A leucine, set among histidines and charged side chains, marked the hydrophobic centre of the site on the target, 2,4-dihydroxyhept-2-ene-1,7-dioic acid aldolase from Chitinibacteraceae. The sequence used may represent a single domain of that protein. All structures and binding changes described here were computational predictions rather than experimental observations.

The target sequence was: MPAAHATVMTPDGARFLFKLCKHFAKKIPVEFDERHGRAAFAFGHCTLTATDESLRFDCVSDSDEALARLQSVVVDHLALMTRANPLPVAWIAGA

The starting design, a 70-residue minibinder, was: SSAFERWLAARPRLKREFERIKRKFVSPRARQMIAEFEAVFRERRGAFGTEEWLAHLEDLEEELEEAAAQ

That leucine, Leu80, shared a target helix with Asp76, His77 and Ala79, followed by a loop bearing Arg83 and Ala84. Another target helix presented His23 among Lys19, Lys22, Lys26 and Lys27. The binder surrounded the leucine with Phe37 and Val40 from helix 3, Phe48 from the following loop, and Trp53 and His56 from helix 4, whose acidic residues faced the lysines. Each design was built on and compared with the best so far, termed the template.

The binder substitutions Phe37→Val, His56→Asn and Glu62→Asp were together classified by the prediction as affinity-reducing. In the template, Phe37 rested against target Leu80, His56 lay against target His23, His77 and Leu80, and Glu62 formed a salt bridge with target Lys22. The variant could not be placed reliably on the target, so its contacts were unknown. Shortening all three side chains plausibly cost both packing and reach, but no single substitution could be blamed.

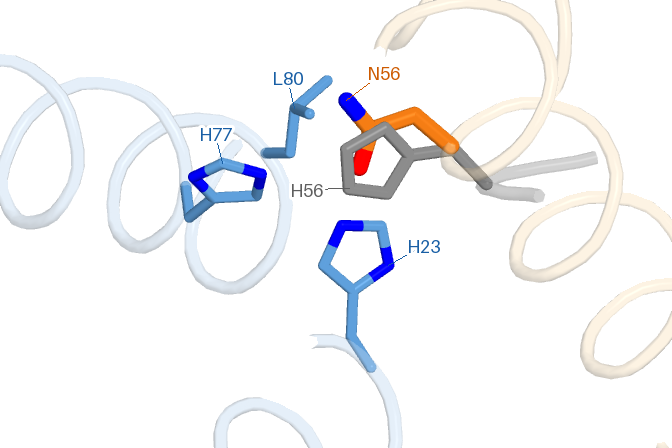
Binder His56→Asn beside target His23, His77 and Leu80, with the old side chain in gray, the new one in orange and target residues in blue. Each close-up shows one of several predicted models, with close polar atoms joined by dashes; the discussion ignores those that don't recur across predictions.

Glu51→Asp, in binder helix 4, could be regarded as neutral for predicted binding, and the template was kept. The glutamate had only grazed target Lys27, and the shorter aspartate made no persistent contact, so there was apparently little to lose.

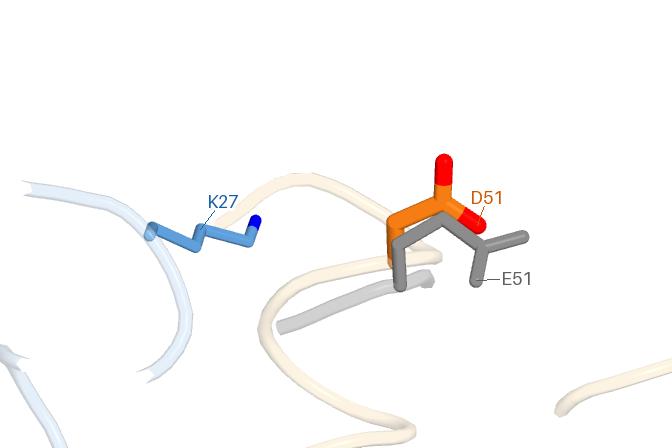
Binder Glu51→Asp, shown with target Lys27.

Carrying Ala47→Glu and Glu52→Asp, the binder was impaired in predicted binding relative to the template. Ala47, at the end of helix 3, had nestled against target Asp76, whereas glutamate brought a negative charge close to that carboxylate. In helix 4, Glu52 had hydrogen-bonded to target His23 and His77; aspartate kept the first bond, lost the second and paired with target Lys27. Repulsion at position 47 was a likely cause, although it was not tested alone.

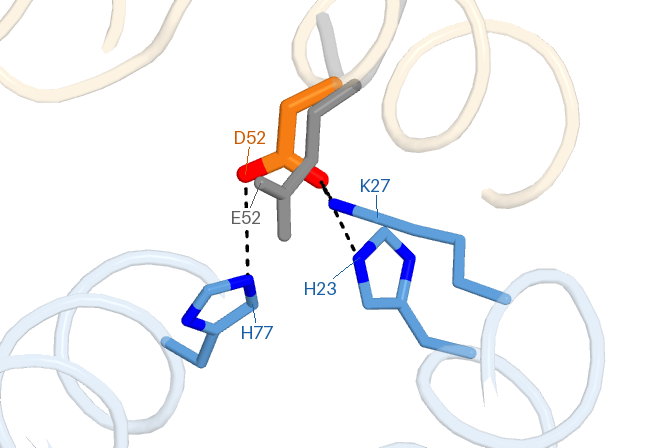
Binder Glu52→Asp with target His23, Lys27 and His77.

Thr50→Leu was flagged as probably making no difference to computed affinity and was not retained. Neither side chain, at the start of binder helix 4, engaged the target consistently, so the added hydrophobic surface presumably found no partner.

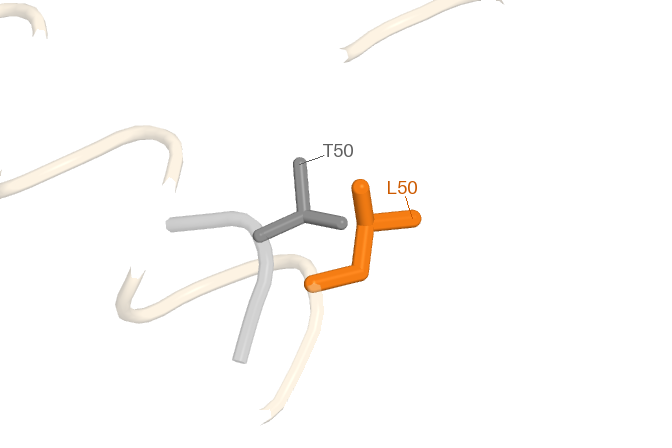
Binder Thr50→Leu, with no target residue near enough to be drawn.

Arg44→His, in binder helix 3, fell into the class predicted to reduce affinity. Arginine had formed a salt bridge with target Asp76 while lying against target Ala79. Histidine only brushed Ala79, and the hydrogen bond from binder Glu52 to target His77 also disappeared. Being shorter and mostly uncharged at neutral pH, histidine seemed a poor partner for the aspartate.

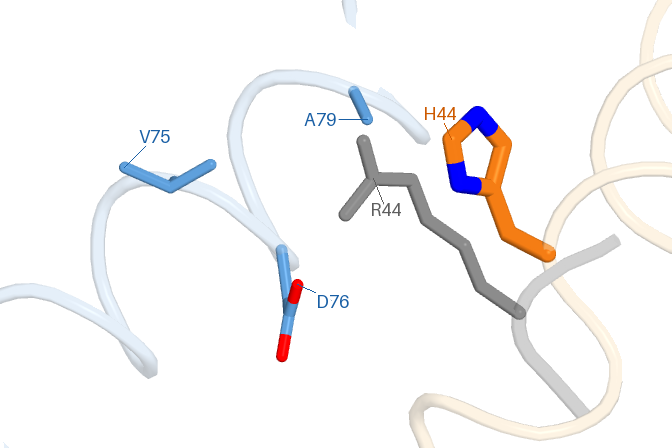
Binder Arg44→His with target Val75, Asp76 and Ala79.

Phe48→Gln with Glu52→Thr amounted to a downgrade in modelled binding. From the binder loop, Phe48 had spanned target Asp76, His77 and Leu80, of which glutamine retained only Asp76. Threonine gave up both hydrogen bonds to the target histidines for glancing contact with target Lys27 and His77, and binder Ala47 lost touch with Asp76. Either the lost packing or the lost hydrogen bonds could have been responsible.

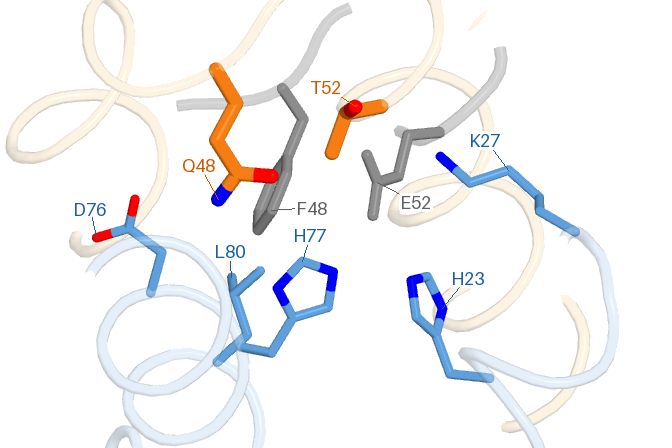
Binder Phe48→Gln and Glu52→Thr with target His23, Lys27, Asp76, His77 and Leu80.

Carrying Glu52→Asp and Ala55→Asp, both in helix 4, the binder was improved in predicted binding and became the template. Asp52 exchanged the histidine hydrogen bonds for a salt bridge with target Lys27. Ala55 had scarcely reached target His23 and Lys26, whereas Asp55 lay against Lys26 and also paired with Lys27. Added negative charge beside these lysines apparently outweighed two other losses, the packing of binder His56 on target His77 and the hydrogen bond from binder Asp59 to target His23. Since Asp52 had also appeared in an unfavourable design, its own contribution remained uncertain.

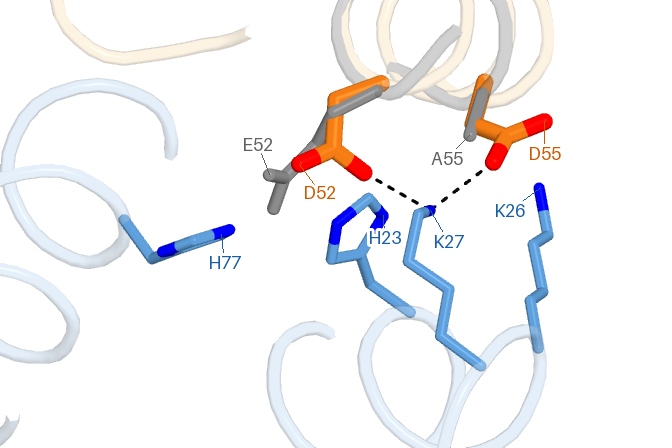
Binder Glu52→Asp and Ala55→Asp with target His23, Lys26, Lys27 and His77.

The design combining Glu17→Ala, Ala47→Asn and Gly49→Ser was classified computationally as affinity-enhancing, and all three substitutions were carried forward. Asn47 preserved alanine's packing against target Asp76 and added a hydrogen bond to it, while binder Arg44 gained packing on the same residue. Binder positions 17, in helix 2, and 49, in the loop, had no lasting target contact before or after. A neutral amide can donate a hydrogen bond to a carboxylate that would repel glutamate, which offered a plausible explanation, although indirect effects of the other two substitutions could not be excluded.

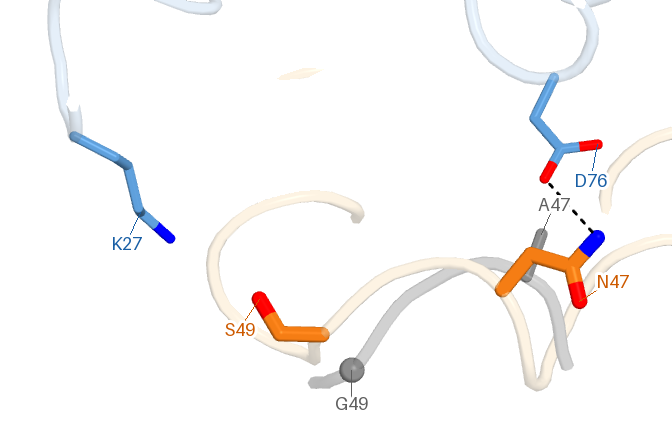
Binder Ala47→Asn and Gly49→Ser, shown with target Lys27 and Asp76.

Val40→Met, in binder helix 3, represented a downgrade in expected binding. In this template valine touched target Leu80; methionine reached target Ala79 and Arg83 as well, but binder Arg44 lost its packing on target Asp76. The longer, more flexible side chain may have gained its contacts at the expense of its neighbour.

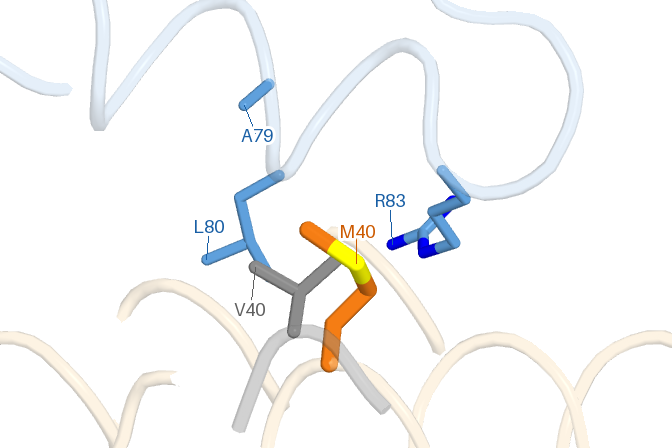
Binder Val40→Met with target Ala79, Leu80 and Arg83.

With Asn47→His and His56→Val, the binder was severely impaired in predicted binding. His47 retained neither the hydrogen bond nor the packing with target Asp76. Val56 still touched target Leu80 but no longer reached target His23, and binder Phe37 lost its contact with Leu80. Contacts with both target helices thus suffered, which may explain the size of the loss, though the two substitutions could not be separated.

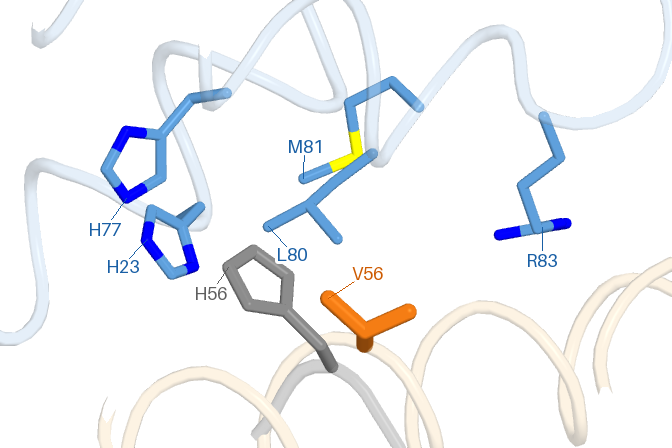
Binder His56→Val with target His23, His77, Leu80, Met81 and Arg83.

Arg44→Trp was flagged for a large predicted loss of affinity. The binder arginine had lain against target Asp76 and Ala79 and formed a salt bridge with the former, and no dependable arrangement of the complex emerged with tryptophan. Taken with the histidine result, this suggested that the position needed a long, positively charged side chain for which a ring was no replacement.

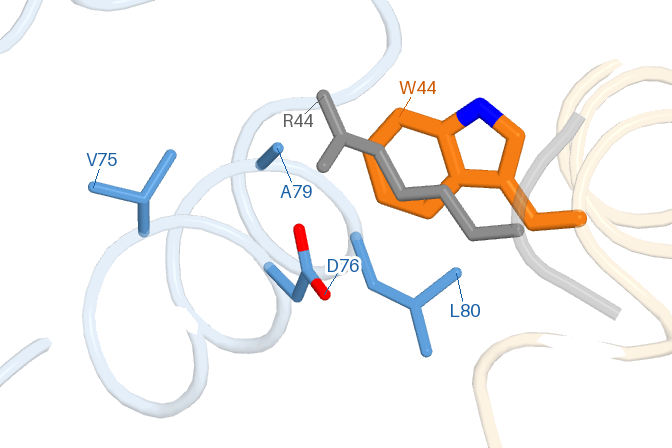
Binder Arg44→Trp with target Val75, Asp76, Ala79 and Leu80.

Glu36→Phe, in binder helix 3, was classified by the prediction as strongly affinity-reducing. Both side chains rested against target Arg83 and Ala84, so the contacts did not explain the result. A negative charge near the arginine may have mattered even without a salt bridge.

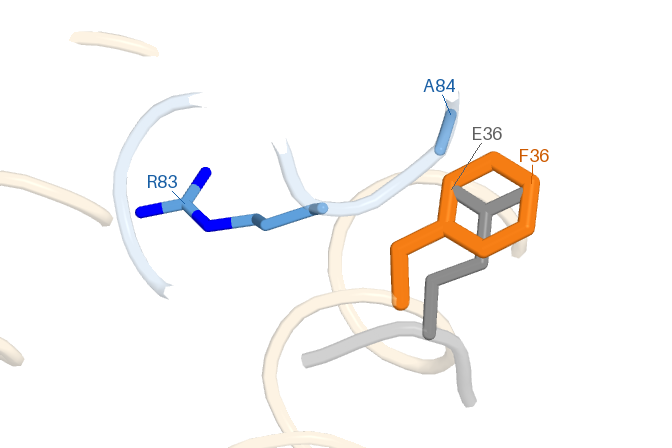
Binder Glu36→Phe with target Arg83 and Ala84.

Phe48→Leu could be read as an upgrade to modelled binding, and this design became the template. Leucine kept the binder loop against target Asp76 and His77 but no longer reached target Leu80. Binder His56 gained a hydrogen bond to target His23, while binder Asp52 lost its salt bridge with target Lys27. A smaller side chain that remained hydrophobic, unlike the earlier glutamine, may have let neighbouring residues settle more favourably around the target histidines.

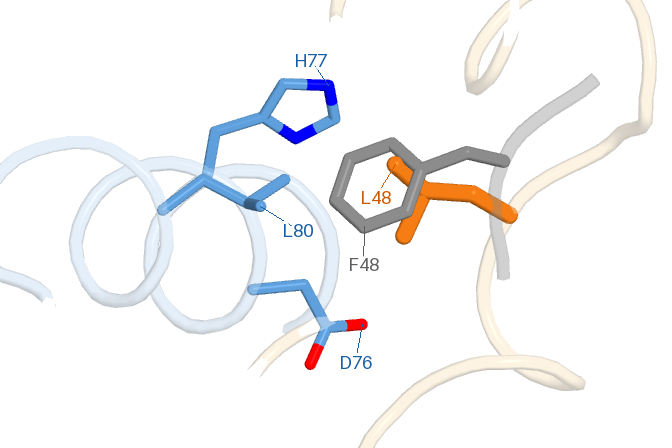
Binder Phe48→Leu with target Asp76, His77 and Leu80.

Carrying Leu48→Phe and Asp55→Gly, the binder was greatly impaired in computed binding relative to the template. Phenylalanine regained target Leu80, and binder Asp52 again paired with target Lys27. Glycine, however, only grazed target Lys26, whereas Asp55 had provided packing and a backbone hydrogen bond there, along with a salt bridge to Lys27. Binder His56 also lost hydrogen bonds to both target histidines, and binder Arg44 its packing on target Asp76. The loss exceeded the earlier gain from leucine, suggesting that Asp55 mattered, either through its contacts or because glycine tends to destabilise helices.

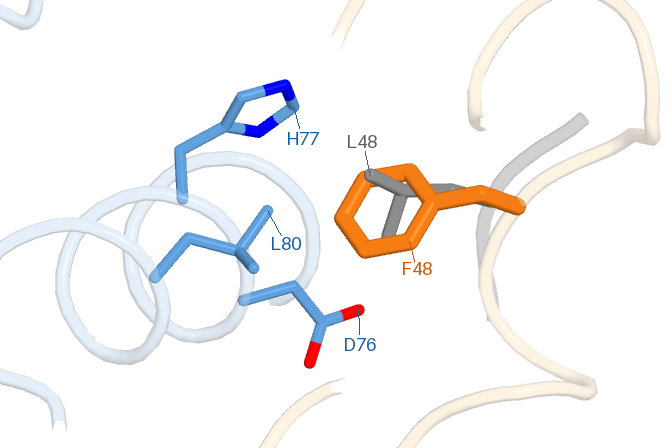
Binder Leu48→Phe with target Asp76, His77 and Leu80.

Val40→Ile was flagged for a predicted loss of affinity. In this template the binder valine already touched target Ala79, Leu80 and Arg83, as did isoleucine, so the contacts offered no explanation. Together with the methionine result, this hinted at a space that suited nothing much larger than valine.

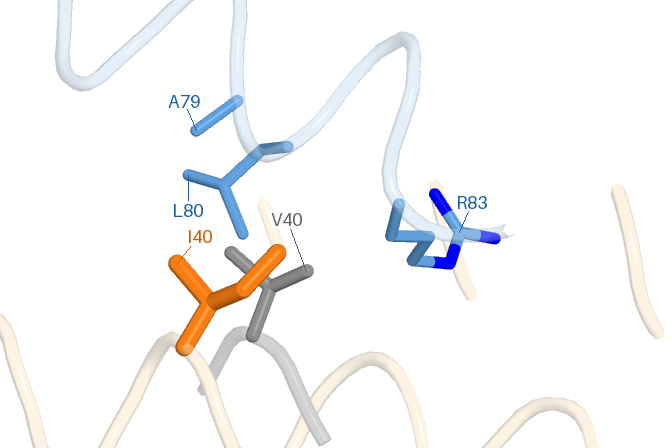
Binder Val40→Ile with target Ala79, Leu80 and Arg83.

Glu36→Gln with Glu62→Phe fell into the class predicted to reduce affinity sharply. Glutamine stayed against target Arg83 and Ala84, but Phe62, in helix 4, lost the salt bridge to target Lys22 and found no stable contact in its place. New packing of binder Phe37 on Arg83 did not compensate. Removing two negative charges opposite a basic surface was the probable cause, with the share of each unresolved.

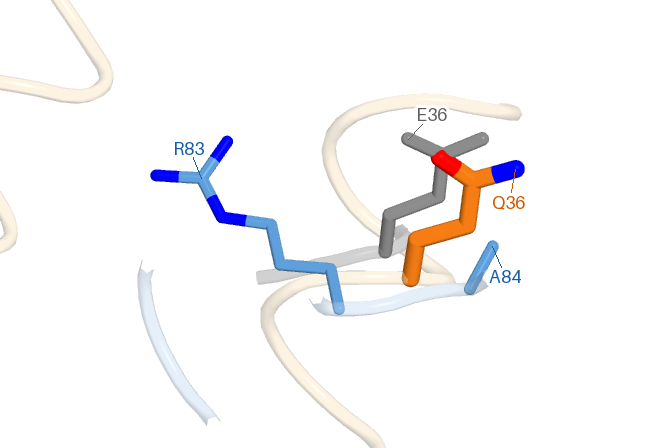
Binder Glu36→Gln with target Arg83 and Ala84.

The best design overall was therefore the template established by Phe48→Leu, which also carried Glu17→Ala, Ala47→Asn, Gly49→Ser, Glu52→Asp and Ala55→Asp. It was predicted to bind far better than the starting design, and its interface was modelled with confidence.

Its sequence was: SSAFERWLAARPRLKRAFERIKRKFVSPRARQMIAEFEAVFRERRGNLSTEDWLDHLEDLEEELEEAAAQ

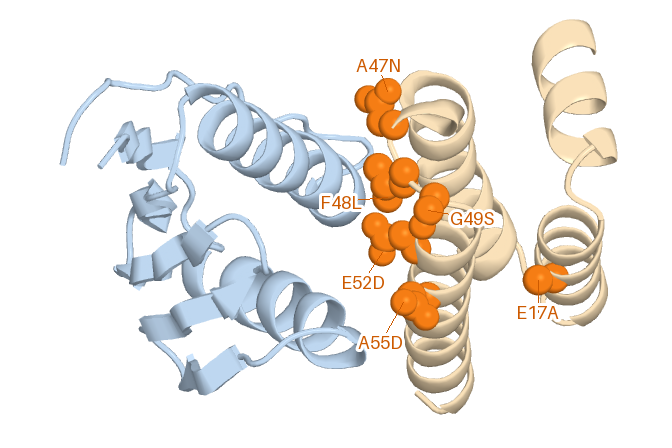
The whole final complex, with the target in pale blue, the binder in pale orange and side chains that differ from the start as orange spheres.

Overall, the predictions favoured a compact hydrophobic centre with a polar, largely acidic rim. Binder Phe37, Val40, Trp53 and His56 covered target Leu80, with valine preferred at position 40 and leucine at nearby position 48. Target Asp76 was best met by arginine at binder position 44 and a small neutral hydrogen-bond donor at 47, while binder Asp52 and His56 hydrogen-bonded to target His23 and His77. The target's basic residues favoured acidic partners on the binder: Asp55 for Lys27, Glu58 and Asp59 for Lys26, Glu62 for Lys22, Glu63 for Lys19 and Arg83, and Glu36 beside Arg83. Binder positions 53, 58, 59 and 63 were never varied, so their roles rested on modelled contacts alone. The predictions disfavoured extra bulk at position 40 and rings at 44, as well as designs that placed an acid beside target Asp76, shortened binder His56 or removed the acids at positions 36, 55 and 62.